# Designing a minibinder against a phage related protein from Neptunomonas

This site poses a problem of mixed chemistry. A helix and several strands of the target, a phage related protein from Neptunomonas, present hydrophobic side chains interspersed with arginines and a glutamate. A binder has to cover the greasy surface while accommodating the charges beside it.

Target sequence, possibly one domain of the protein: MKNNYQWLSDMLGKPWRAYATGENVEGVEAWDCWGVVVHAFYQLHGVALDRHLDIPTKSPRSFVRVVAQEITSGHWRQISHQKHGCVVLLATATRFHHIGIWLDINGGRLLHSTEGVGVALDSSAHLSNYNLVEYWEYVG

Starting binder, 71 residues: MSPFEILTIMEVKYDDSDNVEDAKKVKKELEDLLKEFSKMPDSKEIRFVKSRLEEMIELIKEKIEELKKKQ

The two are predicted to dock like this:
């Protein structure tokens, strides 16, 4: 591929939809926060993270269940700073509820999808909107 | 263990508690964790964890009462 970031250009500006991982529903391609991370991770590292679409609906699927099954699997390491391709866990108030992936482009950007906004790149200044941020890298 | 890891464990246990006995166990675990974190030096991370634990203790109390009405 001539440009490793064509996949990024293709997804920017797509709308947010809960539990979406890029599938077209009635002609609308959409992404939730985990879906963006899964896609980006495959594009950056060639690793197919579990989409966790099989989580039972007895309890509503939540950020915690979807993200926790992967991040706490033993294949991840918490790190103290942004690093290209690391995941960024984000908390407002009292809860972690959001995730993105860090890209070393234009001085560092958070790639994520947010309800009401969709898929976007935000600068490091955007992180100041969150009460707590954690960085995690995949170690195999 | 990071704030995310600790709170994730308790969020799952909260969600999975579907009877009074299990919910009371979750409440006890939350209270024990809050005691342990209250002994730790103050930090942004510790305050974050404590605040969520306090909130979850109030939520599980309400859940226990609702479960009692169903049993």
């Amino acid at each position: 591929m001539k440009n490793n970031y064509q996949w990024l250009s293709d997804m920017l500006g797509k709308p947010w939809r809960a539990y979406a991982t890029g599938e077209n529903v009635e002609g609308v391609e959409a992404w939730d926060c985990w879906g963006v991370v899964v896609h980006a991770f495959y594009q950056l590292h060639g690793v197919a993270l579990d989409r966790h679409l099989d989580i039972p609906t007895k309890s509503p699927r939540s950020f915690v269940r979807v993200v926790a099954q992967e991040i706490t699997s033993g294949h991840w390491r918490q790190i103290s700073h942004q690093k290209h391709g690391c995941v960024v866990l984000l908390a407002t108030a009292t809860r972690f509820h959001h995730i993105g992936i860090w890209l070393d482009i234009n001085g560092g950007r958070l790639l994520h999808s947010t309800e009401g906004v969709g898929v976007a790149l935000d600068s490091s200044a955007h992180l100041s909107n969150y009460n707590l941020v954690e960085y995690w890298e995949y170690v195999g | 263990m990071s704030p995310f890891e600790i709170l994730t464990i308790m969020e799952v246990k909260y969600d999975d508690s579907d009877n009074v006995e299990d919910a009371k166990k979750v409440k006890k675990e939350l209270e024990d964790l809050l005691k342990e974190f209250s002994k730790m030096p103050d930090s942004k991370e510790i305050r974050f964890v404590k605040s969520r634990l306090e909130e979850m203790i109030e939520l599980i109390k309400e859940k226990i009462e609702e479960l009692k009405k169903k049993q």

All structures and effects on binding described here came from prediction, with no laboratory measurement. The starting binder met the target mainly through its first and third helices. Each step mutated the baseline, the best binder up to that point, and was compared with it.

## F to L at position 4, K to E at 44, F to Q at 48, R to H at 52

The variant with these mutations was predicted to bind far worse and was dropped. Binder F4 had lain against target V67, A68, I71, L89 and F96, and binder F48 against target A91, F96 and L132. Binder K44 had hydrogen bonded to the target backbone at N131, and R52 had rested on target T94 and R95. The variant could not be placed reliably, so no single loss could be blamed.

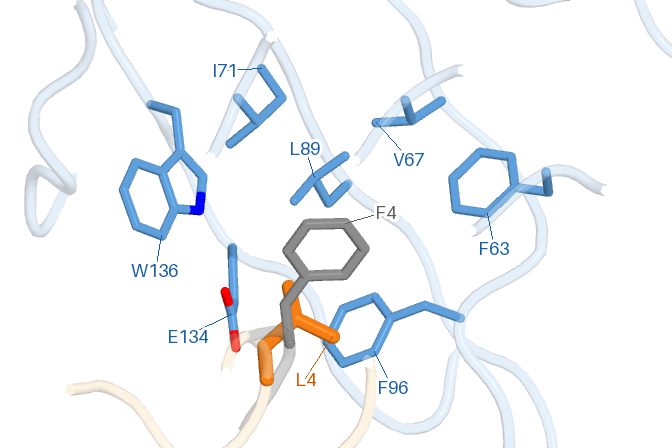
F to L at position 4, laid onto the earlier pose near target I71, L89 and F96, with the old side chain gray, the new one orange and target residues blue. In every panel, a dashed line is a polar contact in that particular model; a bond that most other predictions lack is treated as absent in the text.

## E to A at position 45, R to Q at 52

These mutations left the binder's predicted hold tighter, and both entered the baseline. In the third helix, binder E45 had leaned on target L132, which A45 only grazed. Binder R52 had sat close to the like charge of target R95, whereas neutral Q52 just brushed target A93. Relief of that repulsion may have helped, as may removing a carboxylate from beside a leucine. In the new baseline, binder F4 lay against target L89, L90, A91, H97, L132 and E134.

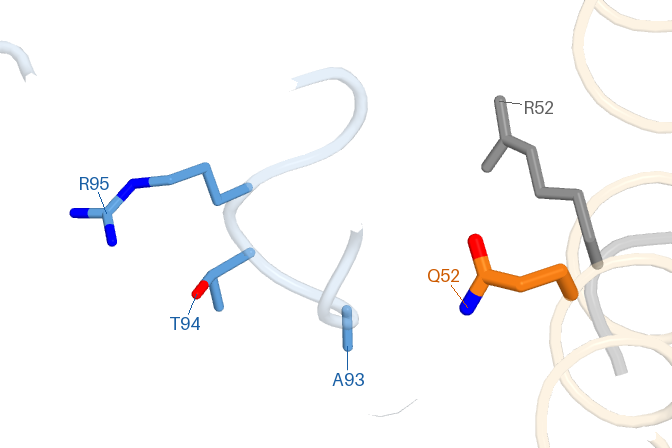
R to Q at position 52, with target A93, T94 and R95.

## S to Y at position 2, F to V at 4, E to W at 5, D to M at 16

The modelled complex bound far less tightly than the baseline and had no dependable pose. Binder S2 had hydrogen bonded to target E134, E5 had lain along target I71 and W136, and D16 had paired with target R65. Removing those polar groups while shrinking F4 probably disturbed too much at once.

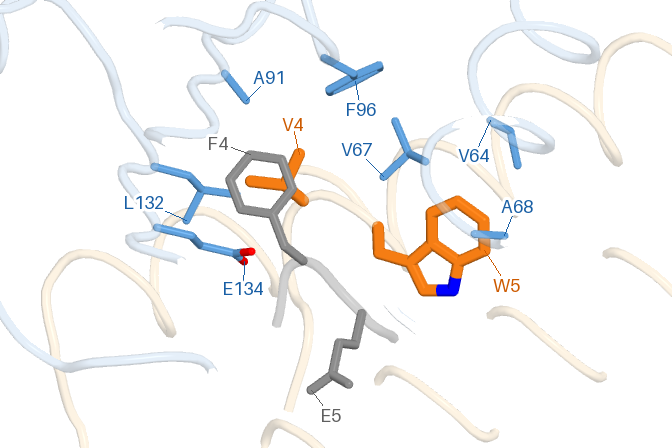
F to V at position 4 and E to W at 5, with target A68, F96, L132 and E134.

## F to L at position 4, V to A at 49

With these mutations made, predicted binding was much poorer. Binder L4 kept the backbone hydrogen bond to target E134 but lost the ring's contacts with target L90 and H97. Neither residue at 49 touched the target steadily. Binder D15 gained a salt bridge to target R61, but K44 lost its hydrogen bonds to the target backbone at S128 and Y130, suggesting that the binder had shifted.

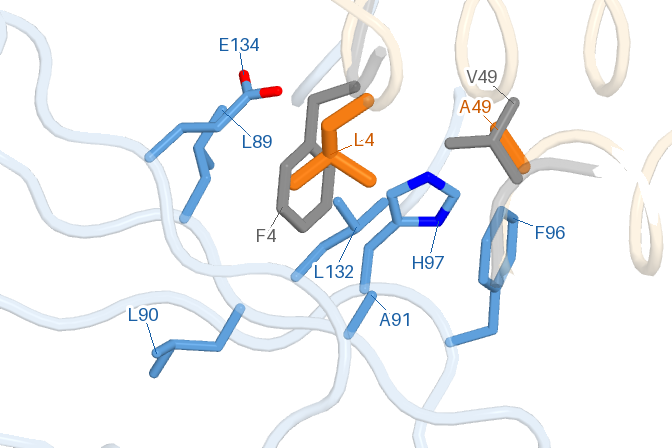
F to L at position 4 and V to A at 49, with target L89, H97 and L132.

## F to L at position 4, T to Y at 8

With this pair present, the computed hold loosened greatly. Binder L4 covered less of the target strands than F4. In the first helix, Y8 reached target I71 and L89 but gave up T8's contact with target A68 and its hydrogen bond to target H97. Binder K44 again let go of the target backbone, and P3 left target L132. The extra reach apparently did not offset these losses.

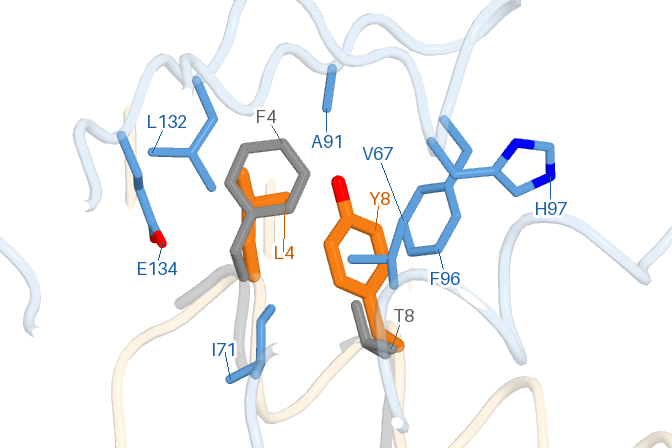
F to L at position 4 and T to Y at 8, with target V67, I71, H97 and L132.

## I to V at position 6, T to Y at 8

Introducing these mutations sharply decreased predicted affinity. Position 6 had no lasting target contact either way. Binder Y8 kept a hydrogen bond to target H97 but lost A68, while binder F4 came off H97 and D15 switched from target R65 to R61. Rings at 4 and 8 may have crowded each other, though such modest changes hardly explained the size of the drop.

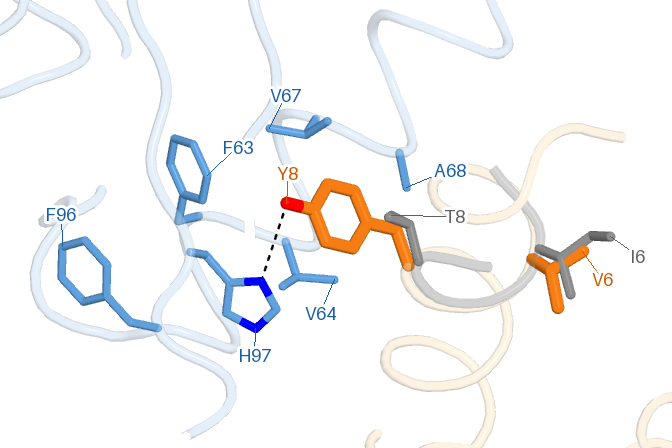
T to Y at position 8 and I to V at 6, with target V64, V67 and H97.

## T to M at position 8, A to Y at 45

This variant was dropped, with far weaker predicted binding. Binder M8 touched the same residues as T8 but had no hydroxyl for target H97. Binder Y45 lay on target L132 and hydrogen bonded to the backbone of V133. Meanwhile binder P3, L7 and K44 lost contacts with target L132, F96 and S128 respectively, perhaps because the added bulk displaced them.

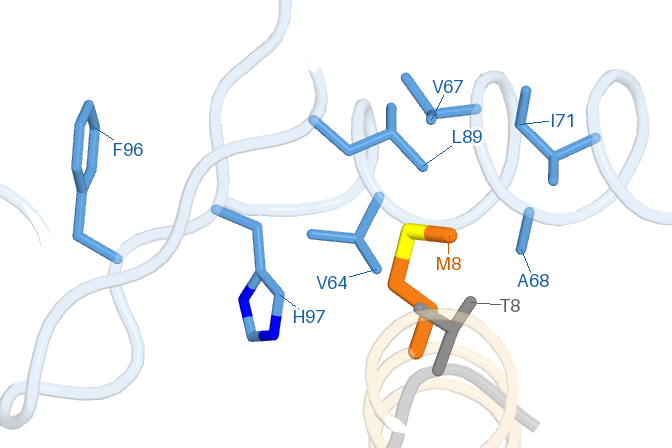
T to M at position 8, with target V64, V67, A68 and H97.

## E to N at position 5, L to F at 7

The pair left the modelled hold much looser. Shorter than E5, binder N5 lost target I71 and hardly reached W136. Binder F7 met target F96, as L7 had, and Q52 joined it there. Binder F4 lost its contact with target H97 and its backbone hydrogen bond to E134, and K44 released target Y130. The start of the first helix appeared less securely seated.

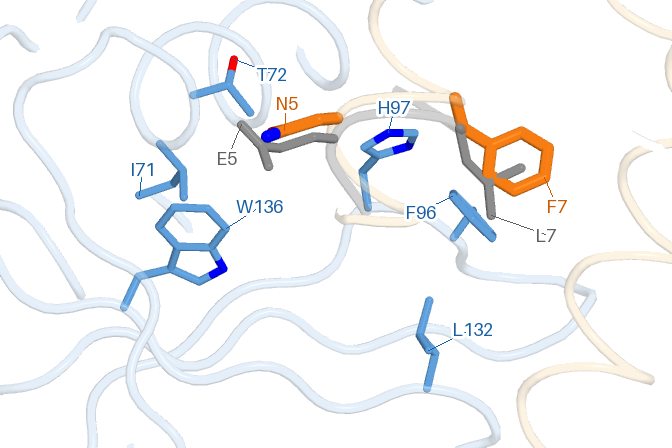
E to N at position 5 and L to F at 7, with target I71, F96 and W136.

## L to I at position 7, D to H at 15

The complex was predicted to be far less tight, and its arrangement was uncertain. Binder L7 had touched target F96, and D15 had formed a salt bridge with target R65. Histidine cannot supply that negative charge, and β-branched isoleucine suits helices less well than leucine, so either could have contributed.

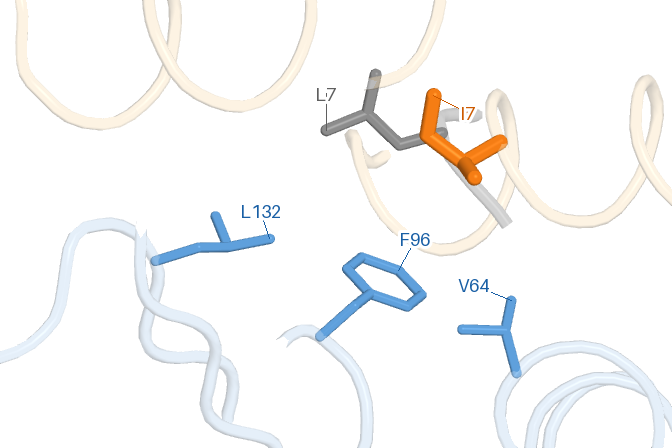
L to I at position 7, with target V64, F96 and L132.

## T to F at position 8, E to Y at 11

Once these mutations were made, expected binding was poorer. Binder F8 added target I71 but lost H97 altogether. Binder Y11 still touched target R61 and V64, without E11's salt bridge to R61. Binder F4 and L7 also left target H97 and F96. Trading polar partners for aromatic surface seemed a poor exchange here.

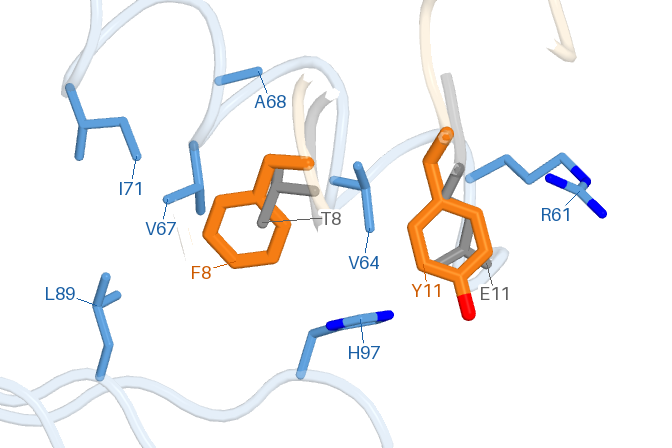
T to F at position 8 and E to Y at 11, with target R61, V64, I71 and H97.

## P to W at position 3, E to L at 5, E to M at 11, D to E at 15

With these present, the predicted hold stayed about the same, and the baseline was retained. Binder W3 remained on target L132 and added a backbone hydrogen bond to E134, which proline cannot donate. Binder L5 kept target I71 and exchanged W136 for T72. Binder M11 moved to target F96, giving up the salt bridge to R61, which binder E15 took over instead of pairing with R65. Gains and losses plausibly cancelled.

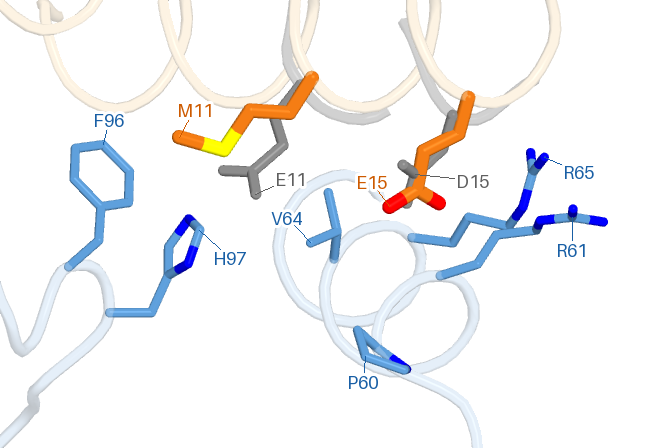
E to M at position 11 and D to E at 15, with target R61, R65 and F96.

## P to M at position 3, T to S at 8, Q to E at 52, E to Q at 55

Introducing this set left computed affinity roughly unchanged, and it was not kept. Binder M3 also made the backbone hydrogen bond to target E134, while the smaller S8 lost target V64 and H97. Binder E52 only skimmed target F96, and position 55 had no stable contact before or after. The new bond may have offset the thinner coverage at 8.

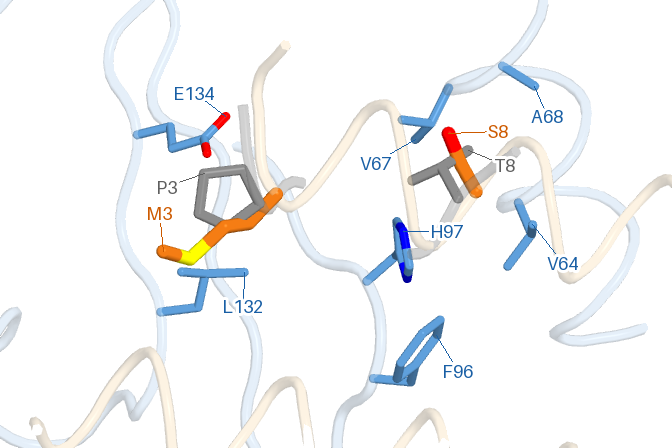
T to S at position 8 and P to M at 3, with target V64, H97, L132 and E134.

## S to D at position 2, F to W at 4, A to S at 45, Q to E at 52

This variant was computed to bind far worse, with no trustworthy placement, and was dropped. Binder D2 put a negative charge where S2 had hydrogen bonded to target E134, and W4 may have been too large for F4's site on the strands. Binder A45 and Q52 had made only slight contact. The individual effects could not be separated.

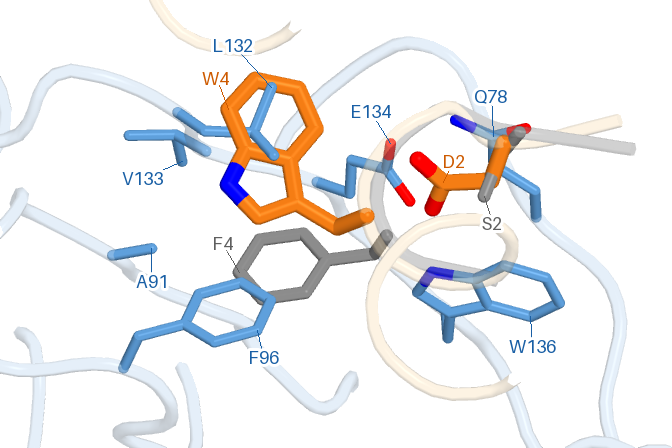
F to W at position 4 and S to D at 2, laid onto the earlier pose near target A91, L132 and E134.

## F to L at position 4, T to Y at 8, I to V at 9, F to G at 48

These mutations left the predicted hold tighter and together became the baseline. Binder L4 touched target L89, L132 and E134, keeping its backbone hydrogen bond. Binder Y8 covered target V64, V67, A68 and H97 without T8's hydrogen bond, and V9 grazed target T72. Glycine at 48 gave up the ring's packing against target A91, T92, N131 and L132. Binder K44 gained a backbone hydrogen bond to target N131, and E11 a salt bridge to R95.

L4 and Y8 alone had been strongly unfavorable, so the difference lay with V9, G48 or both. Removing the ring at 48 may have let the helices settle differently against the target.

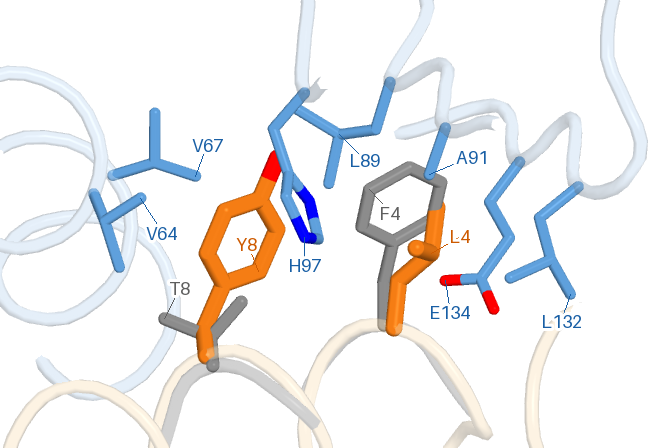
F to L at position 4 and T to Y at 8, with target V64, L89, H97 and L132.

## P to K at position 3, N to T at 19

The modelled complex bound more tightly than the baseline, and both mutations were kept. Binder P3 had only skimmed target L132 and E134, whereas K3 lay on L132 and hydrogen bonded to E134 through its backbone. Binder Y8 also reached target L89. Loop position 19 made no regular target contact, so position 3 was the likelier cause, although it was not tested alone.

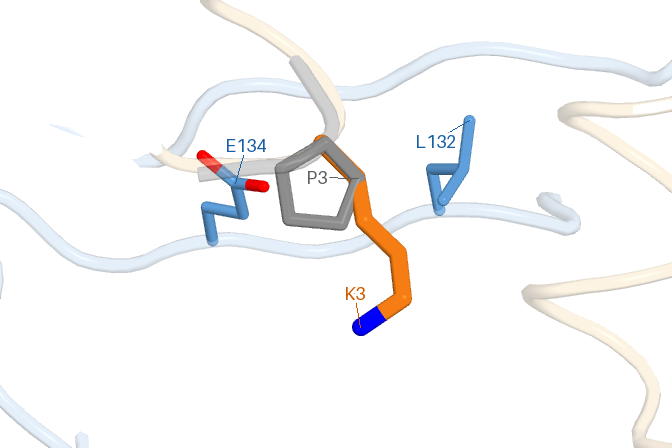
P to K at position 3, with target L132 and E134.

## V to A at position 12, E to I at 55

When these were made, predicted binding became far poorer. Binder A12 scarcely reached target R65, where V12 had rested, and binder D16 lost its salt bridge to that arginine. Binder E55 had by now paired with target R95, whereas I55 touched A93 instead. Binder E5 and Y8 also left target W136 and L89. Losing charge partners on both helices probably contributed.

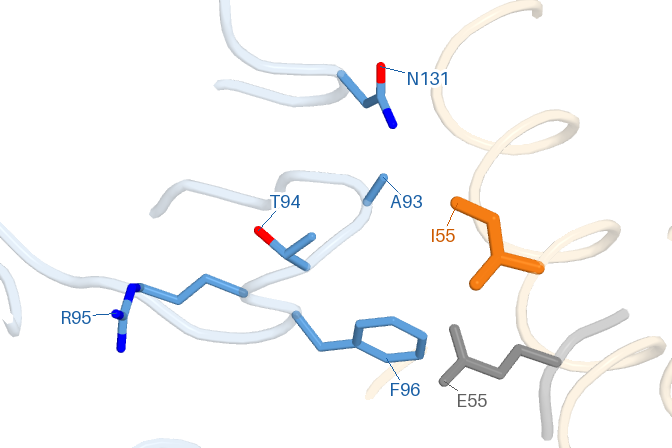
E to I at position 55, with target A93, T94 and R95.

## K to A at position 3, E to Y at 55

With this pair present, the expected hold loosened. Binder A3 kept the backbone hydrogen bond to target E134 but no longer covered L132. Binder Y55 lay against target T94 and R95 without a salt bridge. A new contact between binder L7 and target H97 apparently did not compensate.

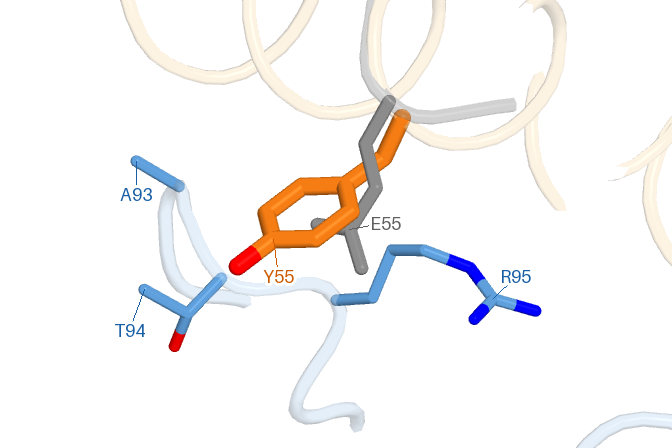
E to Y at position 55, with target T94 and R95.

## L to K at position 4, M to Q at 56

Introducing these mutations greatly decreased predicted affinity and left no credible pose. Binder L4 had sat against target L89 and L132, where burying a lysine's charge would likely be costly. Binder M56 had lain along target R95, and its replacement may also have mattered.

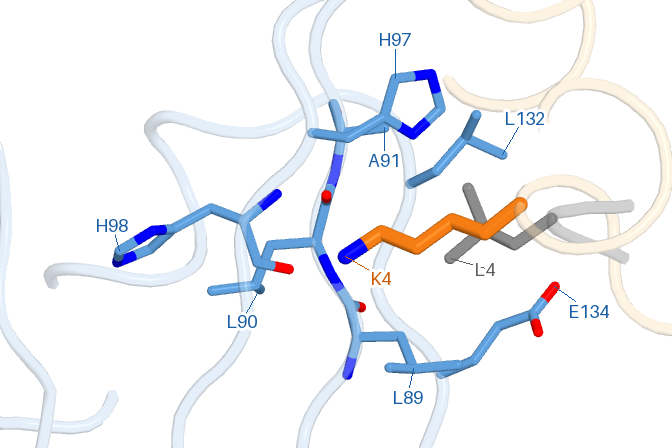
L to K at position 4, laid onto the earlier pose near target L89, L132 and E134.

## The final binder

The best design was the baseline that gained K3 and T19. It also carried L4, Y8, V9, A45, G48 and Q52, had a confidently modelled interface, and was predicted to bind far better than the starting binder.

Final sequence: MSKLEILYVMEVKYDDSDTVEDAKKVKKELEDLLKEFSKMPDSKAIRGVKSQLEEMIELIKEKIEELKKKQ

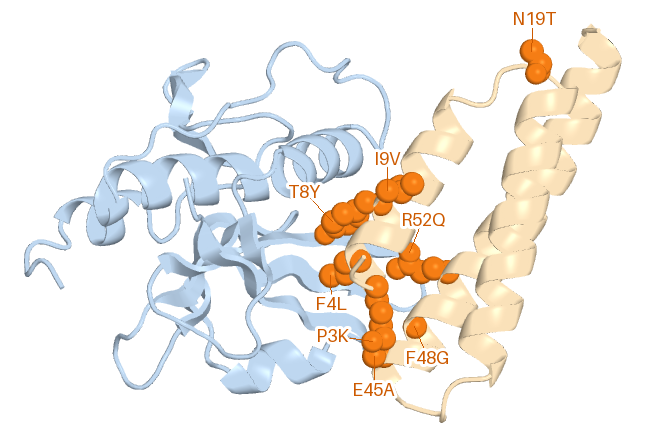
The final complex, with the target pale blue, the binder pale orange and side chains that differ from the start as orange spheres.

## What the predictions favor for this target

The predictions favored a hydrophobic center on the first helix, with binder L4 against target L89 and L132, and Y8 across target V64, V67, A68, L89 and H97. This pair helped only alongside V9 and G48, so the four are best treated as a set. Target E134 was met by binder S2 and the backbone at 3 and 4. Position 3 seemed best served by a non-proline residue long enough to cover target L132.

Around that center, the models favored acidic partners for the target's arginines: binder E11 for R61 and R95, D16 for R65, and E55 for R95, with V12 and M56 lying along R65 and R95 respectively. Binder K44 hydrogen bonded to the target backbone at S128 and Y130, and neutral Q52 ended up bonding to target H97 and the backbone of T92.

The predictions argued against valine, tryptophan or lysine at 4, aspartate or tyrosine at 2, arginine beside target R95, and removing established salt bridges without replacing them. Every such change came with others, so these cautions apply most firmly to the combinations tried.